Mutational analysis of a nanobody designed against cytochrome b-c1 complex subunit 7

An exposed helical leucine, flanked by charged side chains, lay at the centre of the site on human cytochrome b-c1 complex subunit 7 that this nanobody covered. All structures and outcomes described here were predicted computationally, and none was measured.

Target sequence: AGKQAVSASGKWLDGIRKWYYNAAGFNKLGLMRDDTIYEDEDVKEAIRRLPENLYNDRMFRIKRALDLNLKHQILPKEQWTKYEEENFYLEPYLKEVIRERKEREEWAKK

Starting nanobody sequence: QLQLQESGPGLVKPSETLSLTCTVSGGSISSSSTATGWIRQPPGKGLEWIGHIDAFGDTTYNPSLENRVTISVDTSKNQFSLKLSSVTAADTAVYYCARASVLGRGSPHRGQGTLVTVSS

Backbone model:
């Protein structure tokens, strides 16, 4: 199942996250959540580190979405990005980039 | 706040080249997550997409116009432009520049539009 045991306090909100995901609208353009993250310097570096196939897939989705958006169109419903197909492909890379930057900043203080 | 402003002549003679510039403020047009382009609305008709250009310079044009249209970008001025050659009265329309981003909500941001009349 897509449920996570991330909190024993009753934050089992996976169904609400899925509903919110579908309501945001980016899936109708074929985008994944990680395609839409604001590109500060950490995110830009994380994108640069992507394996070639993930990078190319990301660029295809973005180009298709921009084309659709400028034409005021969306994909047919069967082609919308589904929550269950999300893999949050950028997170491992972004976490590592942030960890490395914080280590450099700590070292520079010494 | 993101703003787009069209500029250029409002009157163009037949057979000449229609040339418009869009100046963008409050946002970048050089990001791989954005694209910029042009749409138009002839009097009493619906919107017609003209074309767009991404941050890598790749252009996509409406097939009905592609042999007459050129879209280019000047990132140093945060501007992009439209050239439509060999115009006729059928090219009379309100022209809008637009910017789309995967990072924003909803529809592309558009300028207020500028009427270009093709007339002798």
């Amino acid at each position: 199942a897509g449920k996570q045991a991330v909190s024993a306090s009753g934050k089992w909100l996976d169904g609400i996250r899925k509903w919110y995901y579908n309501a945001a609208g980016f899936n109708k353009l074929g985008l994944m959540r990680d395609d839409t993250i604001y590109e500060d310097e950490d995110v830009k570096e994380a994108i640069r580190r992507l394996p070639e196939n993930l990078y190319n897939d990301r660029m295809f989705r973005i180009k298709r979405a921009l084309d659709l958006n400028l034409k005021h169109q969306i994909l047919p419903k069967e082609q919308w990005t589904k929550y269950e197909e999300e893999n949050f492909y950028l997170e491992p890379y972004l976490k590592e980039v942030i960890r490395e930057r914080k280590e450099r900043e700590e070292w520079a203080k010494k | 706040q993101l703003q787009l402003q069209e500029s250029g002549p409002g009157l163009v003679k037949p057979s000449e080249t229609l040339s418009l510039t869009c100046t963008v403020s409050g946002g970048s047009i050089s990001s791989s997550s954005t694209a910029t382009g042009w749409i138009r609305q002839p009097p009493g008709k619906g919107l017609e997409w003209i074309g767009h250009i991404d941050a890598f310079g790749d252009t996509t044009y409406n097939p009905s116009l592609e042999n007459r249209v050129t879209i280019s970008v000047d990132t140093s001025k945060n501007q992009f432009s439209l050239k439509l050659s060999s115009v006729t009265a059928a090219d009379t329309a309100v022209y809008y520049c637009a910017r789309a981003s995967v990072l924003g909500r909803g529809s592309p941001h558009r300028g207020q539009g500028t009427l270009v009349t093709v007339s002798s």

Residues are numbered sequentially along each chain, not by an antibody scheme. The central leucine, target Leu66, initially lay against binder Ala35 and Val102. The nanobody's CDR2 faced target Met59, Lys63, Asp67 and Leu70, its framework Trp49 met target Lys71, and its CDR3 reached from target Thr36 and Tyr38 to Asn69 and Leu70. All mutations were in the binder, and each variant was compared with the working design, the best sequence up to that point.

1. T34L+D54S+T60N made predicted binding far weaker. Binder Asp54 in CDR2 had formed a salt bridge with target Lys63, while Thr34 in CDR1 and Thr60 in CDR2 had only grazed target Leu66 and Asp67, respectively. The variant could not be placed reliably on the target, so its contacts offered no explanation and no single mutation could be blamed. The starting sequence remained the working design.

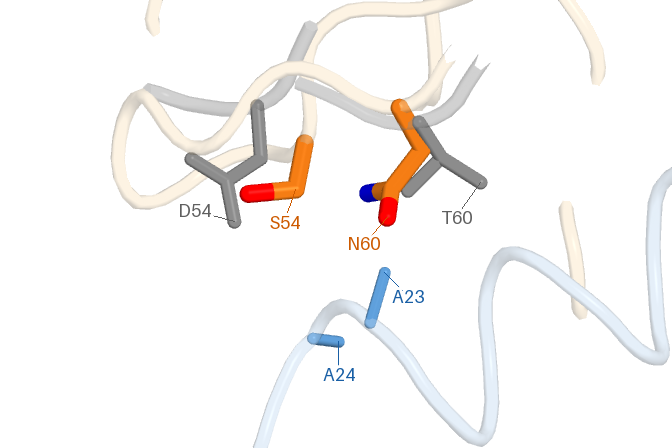
D54S and T60N are shown with target Ala23 and Ala24, the previous binder overlaid on the new pose, with old side chains gray, new ones orange and target residues blue. Dashes in these pictures mark polar contacts in a single prediction; some don't hold up in repeat predictions, and the text doesn't count them.

2. With F56L+A98V+S107Q, predicted binding was probably weaker. In CDR2, the smaller Leu56 lost the packing of Phe56 against target Met59. In CDR3, Val98 made fuller contact with target Leu70, whereas Gln107 gave up the serine's faint contacts with target Asn69 and His72. Elsewhere, binder Ser33 gained hydrogen bonds to target Glu39 and Arg58, but binder Asp54 lost its salt bridge. The losses may have outweighed the gains, and the variant was set aside.

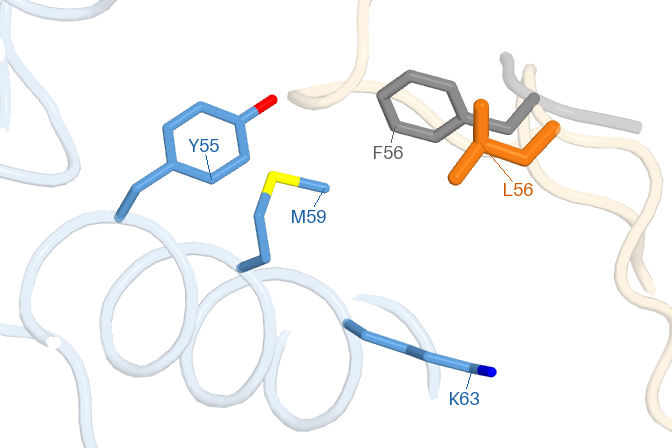
F56L is shown with target Tyr55, Met59 and Lys63.

3. S33F+T36W+P108R gave much weaker predicted binding. Ser33 in CDR1 had lightly touched target Glu39, Ile62 and Leu66, and Pro108 in CDR3 had rested on target Asn69 and Leu70. The binder's own Thr36 had made no lasting contact. All three replacements added bulk, which might have crowded the interface or disturbed the nanobody fold, but no dependable pose was available to check this. None was kept.

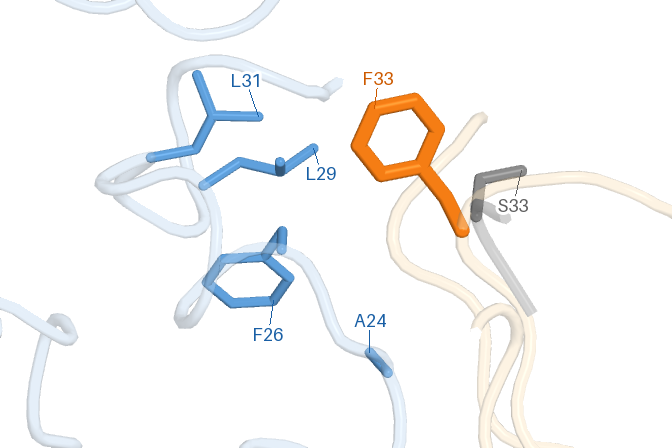
S33F is shown with target Ala24, Phe26, Leu29 and Leu31, the previous binder overlaid on the new pose.

4. L103Q+P108Y strengthened predicted binding. In CDR3, Gln103 kept the leucine's contact with target Tyr38 but released target Thr36, which now hydrogen-bonded to the backbone of binder Gly104, including a link between the main chains. Binder Tyr108 retained the proline's contact with target Leu70 and exchanged target Asn69 for packing and a hydrogen bond with target His72, a pairing suited to a polar aromatic ring. Binder Ser33 also gained a hydrogen bond to target Glu39. Either mutation could have supplied the benefit, and both entered the working design.

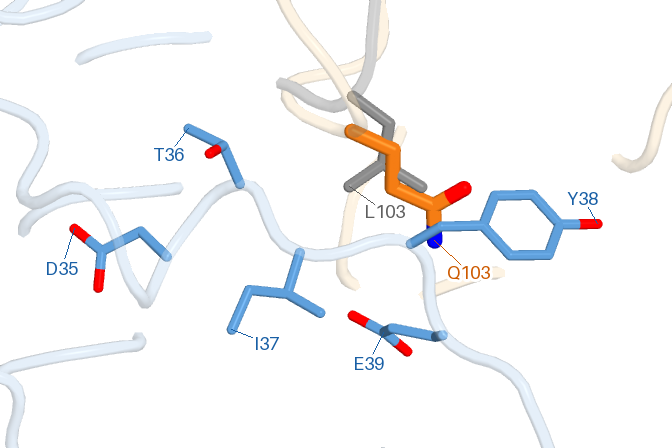
L103Q is shown with target Asp35, Thr36, Ile37, Tyr38 and Glu39.

5. After A35E+V102L+Y108E, predicted binding was far weaker. Ala35 in CDR1 had sat against target Leu66, Val102 in CDR3 among target Leu31, Ile62 and Leu66, and binder Tyr108 against target Leu70 and His72. Burying glutamates against leucines would be costly, and the longer Leu102 may have fitted poorly. These remained inferences, because the variant had no well-defined pose. It was discarded.

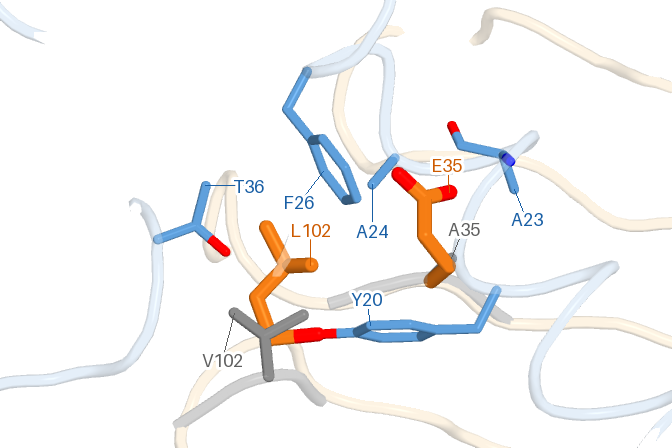
V102L and A35E are shown with target Tyr20, Ala23, Ala24, Phe26 and Thr36, the previous binder overlaid on the new pose.

6. T60H+A100M+G104S greatly weakened predicted binding. Binder Thr60 had only brushed target Asp67, but in CDR3 Ala100 had lain against target Asn69 and Leu70, and Gly104 had bonded through its backbone to target Thr36. Methionine may have been too large for the alanine's space, and serine may have disfavored a backbone shape open to glycine. The new contacts could not be assigned with confidence, and the working design was unchanged.

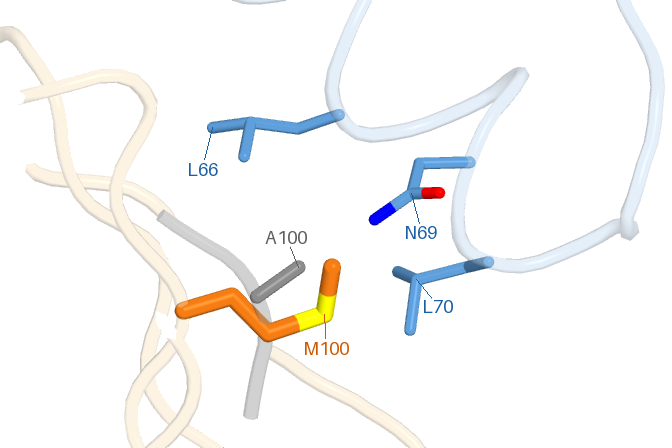
A100M is shown with target Leu66, Asn69 and Leu70.

7. For H52A+F56N+G104L, predicted binding was much weaker. In CDR2, His52 had hydrogen-bonded to target Asp67 and packed against it and Leu70, while Phe56 had covered target Met59 and Lys63. The variant removed both rings and replaced the CDR3 glycine that paired with target Thr36. Any of these changes could have accounted for the lack of a reliable pose, and none was carried forward.

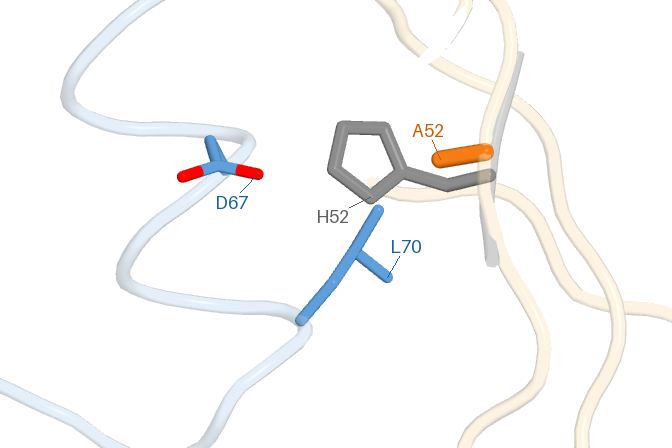
H52A is shown with target Asp67 and Leu70.

8. T34S+S101R+Q103L left predicted binding far weaker. Binder Thr34 and Ser101 had made only marginal contact with target Leu66, the latter also with Asn69, and binder Gln103 had leaned on target Tyr38. No trustworthy pose emerged. Because leucine at binder position 103 had been accommodated in the starting design, the long, charged Arg101 in CDR3 was a plausible cause, although it was not tested alone. The working design was retained.

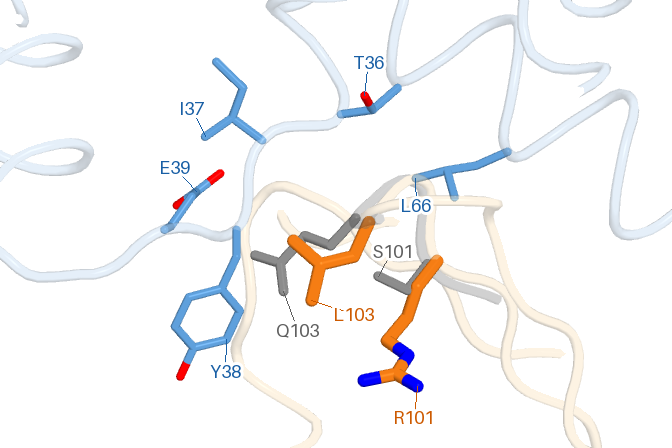
Q103L and S101R are shown with target Thr36, Ile37, Tyr38, Glu39 and Leu66.

9. D54F+R105G+G106P produced stronger predicted binding. In CDR2, Phe54 traded the salt bridge to target Lys63 for packing against that lysine and Leu66. Neither CDR3 position had previously held a lasting contact, but Pro106 now settled against target Phe26, Leu29 and Leu31, and Gly105 grazed target Thr36. Binder Gly104 lost part of its hydrogen bonding to target Thr36 while keeping the main-chain link. Greater burial of nonpolar surface probably explained the gain, though the share of each loop was unresolved. All three mutations joined the working design.

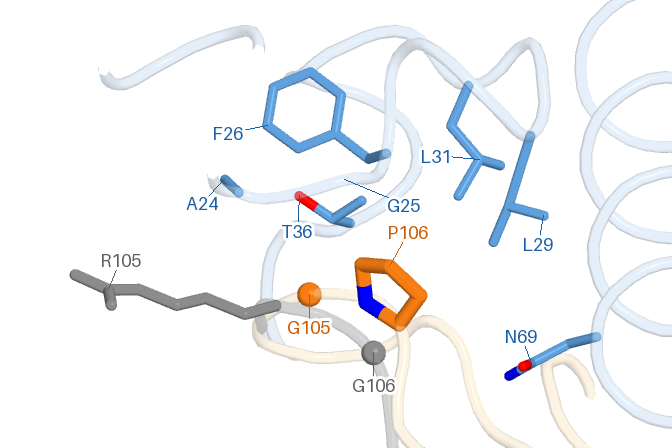
G106P and R105G are shown with target Ala24, Gly25, Phe26, Leu29, Leu31, Thr36 and Asn69.

10. With S33N+T34S+T60N, predicted binding was essentially unchanged. In CDR1, Asn33 preserved the hydrogen bond to target Glu39 and added contact with target Ile62, while Ser34 touched target Leu66 as lightly as threonine had. In CDR2, Asn60 turned a faint contact with target Asp67 into a hydrogen bond. The added contacts brought no evident benefit, and the variant was not adopted.

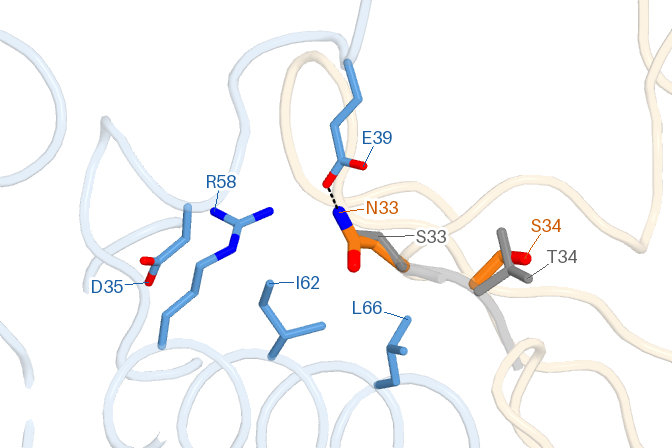
S33N and T34S are shown with target Asp35, Glu39, Arg58, Ile62 and Leu66.

11. S32P+T34S+T60N made predicted binding slightly stronger. Pro32 in CDR1 packed against target Glu39 in place of the serine's hydrogen bond, and binder Ser33 gained contact with target Ile62. Binder Ser34 again skimmed target Leu66, and binder Asn60 again bonded to target Asp67. Since variant 10 shared those two mutations, the small advantage appeared to involve Pro32 alongside a retained Ser33, perhaps through stiffening of the loop. This variant became the working design.

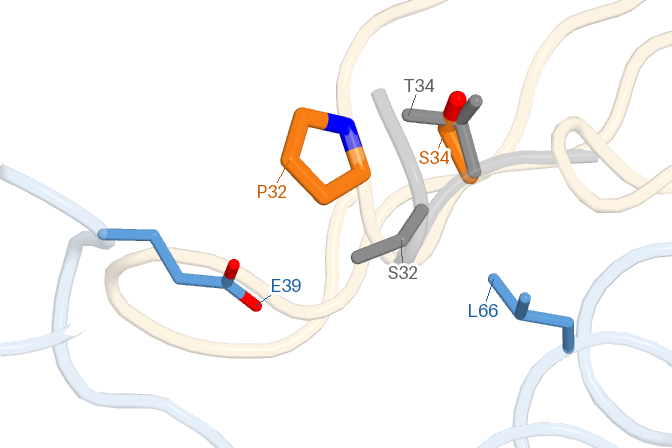
S32P and T34S are shown with target Glu39 and Leu66.

12. S31A+S33G+N60D had little effect on predicted binding. In CDR1, position 31 stayed clear of the target, and Gly33 lost the hydrogen bond to target Glu39 and most of the contact with Ile62. Binder Asp60 replaced the hydrogen bond to target Asp67 with a close approach of like charges, but formed a salt bridge with target Lys71. Binder Pro106 also reached target Ala24 and Gly25. Gains and losses may have cancelled, and the working design stood.

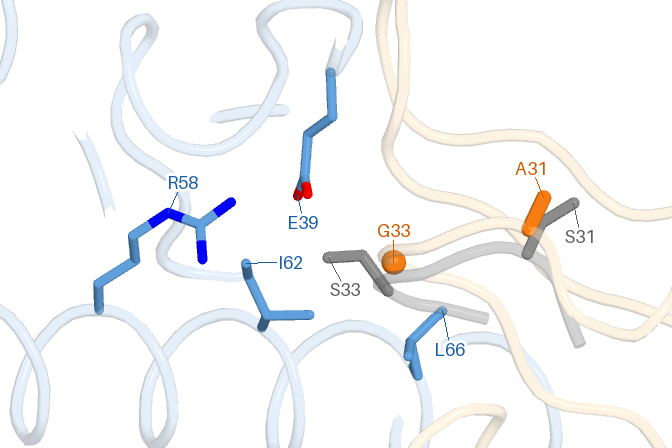
S33G and S31A are shown with target Glu39, Arg58, Ile62 and Leu66.

13. For I29V+S31A+S33N, predicted binding stayed about the same. CDR1 positions 29 and 31 had no persistent target contact before or after, and binder Asn33 reproduced the serine's hydrogen bond to target Glu39 and its packing against Ile62. Binder Pro32 slipped off target Glu39, while binder Pro106 picked up target Ala24 and Gly25. Asparagine thus seemed an even substitute for serine, and the mutations were not kept.

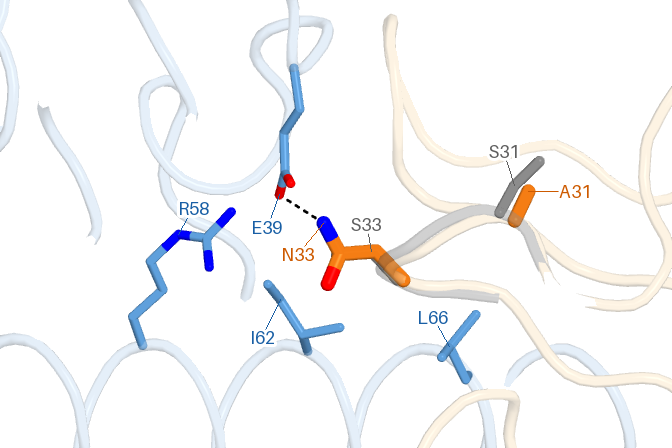
S33N and S31A are shown with target Glu39, Arg58, Ile62 and Leu66.

14. S33V+S34L+S101I weakened predicted binding. Binder Val33 still met target Ile62 but lost the hydrogen bond to Glu39, and binder Leu34 and Ile101 engaged target Leu66 no better than the serines had. Binder Pro32 and Phe56 also lost contact with target Glu39 and Met59, respectively. Because variant 12 had lost the same hydrogen bond without a net penalty, added bulk that made no new packing seemed the likelier cause. The variant was dropped.

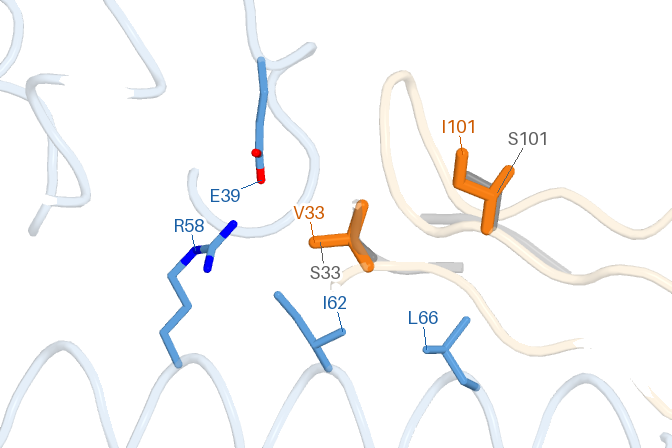
S33V and S101I are shown with target Glu39, Arg58, Ile62 and Leu66.

15. With S33M+H52L, predicted binding was weaker. Met33 in CDR1 lay against target Thr36 and Glu39, giving up the serine's hydrogen bond and its contact with target Ile62. Leu52 in CDR2 kept the packing against target Asp67 and Leu70 but lacked the histidine's hydrogen bond. Binder Pro32 and Gln103 also withdrew from target Glu39. Placing nonpolar side chains against both acidic residues may have been unfavorable, and neither mutation was retained.

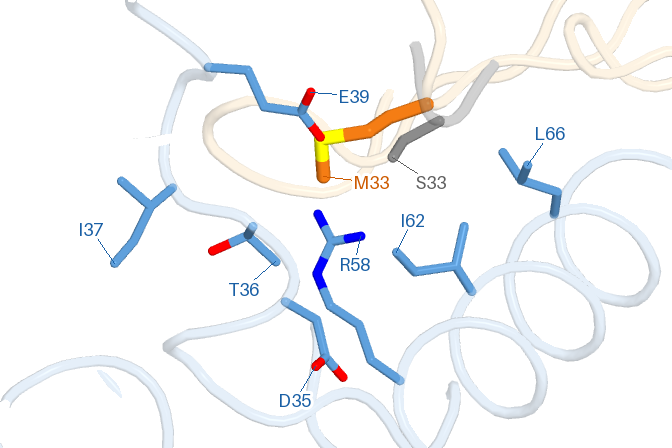
S33M is shown with target Asp35, Thr36, Ile37, Glu39, Arg58, Ile62 and Leu66.

16. A100S+G105S+Y108H resulted in weaker predicted binding. In CDR3, Ser100 kept the alanine's packing and added a hydrogen bond to target Asn69, while Ser105 exchanged a slight contact with target Thr36 for a bond to the backbone of target Ala24. Binder His108 preserved the tyrosine's interactions with target Leu70 and His72 and also bonded to the backbone of Asn69. Apart from binder Gln103 leaving target Glu39, the contacts did not explain the decline, although the new polar groups may not have repaid the cost of shedding water. The working design was unchanged.

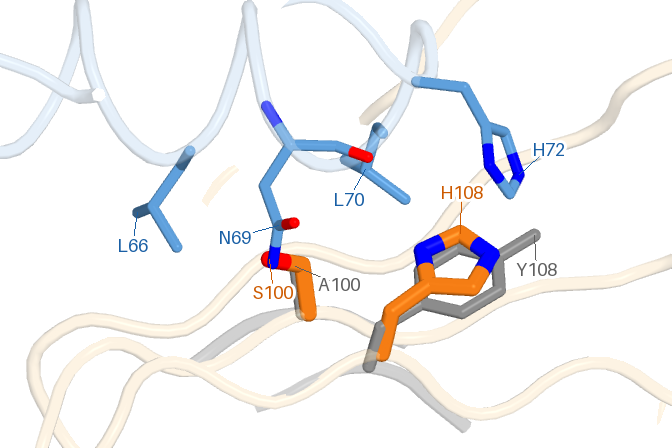
Y108H and A100S are shown with target Leu66, Asn69, Leu70 and His72.

The best design overall was variant 11, which combined L103Q+P108Y, D54F+R105G+G106P and S32P+T34S+T60N. Its predicted binding was far stronger than that of the starting nanobody, and its interface was modelled with confidence.

Final nanobody sequence: QLQLQESGPGLVKPSETLSLTCTVSGGSISSPSSATGWIRQPPGKGLEWIGHIFAFGDTNYNPSLENRVTISVDTSKNQFSLKLSSVTAADTAVYYCARASVQGGPSYHRGQGTLVTVSS

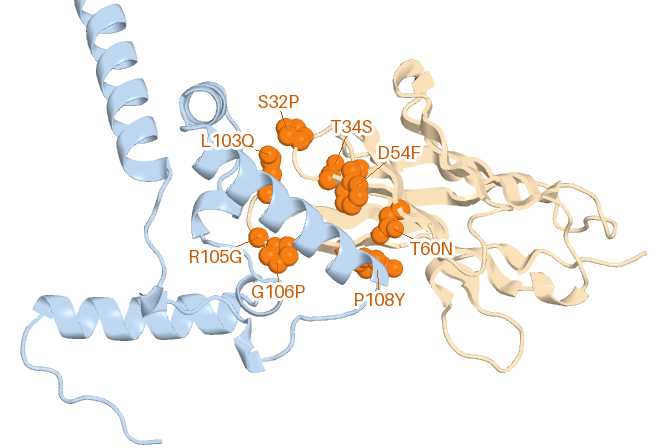
The whole final complex is shown with the target pale blue, the binder pale orange and the side chains that differ from the start as orange spheres.

Taken together, the predictions favored close nonpolar packing along the target helix. Compact binder residues occupied the centre, with Ala35 and Val102 against target Leu66 and Ala100 against target Leu70. Binder aromatics surrounded them: Phe54 and Phe56 over target Met59, Lys63 and Leu66, Trp49 on target Lys71, and Tyr108 on target Leu70 and His72. In CDR3, the favored arrangement also placed Pro106 on the target patch of Phe26, Leu29 and Leu31, Gln103 on target Tyr38, and Gly104 against the backbone of target Thr36.

The target's charged residues were met by polar partners, with binder His52 and Asn60 at target Asp67, binder Asp58 at target Lys63, and binder Ser33 at target Glu39, although asparagine or glycine was tolerated in place of that serine. The predictions disfavored variants that put charge against the central leucines, added large or branched nonpolar side chains at binder positions 33, 34, 100 or 101, replaced binder Gly104, or removed the rings of binder His52 or Phe56. Because mutations were always combined, these preferences remained inferences, and extra hydrogen bonds alone did not ensure stronger predicted binding.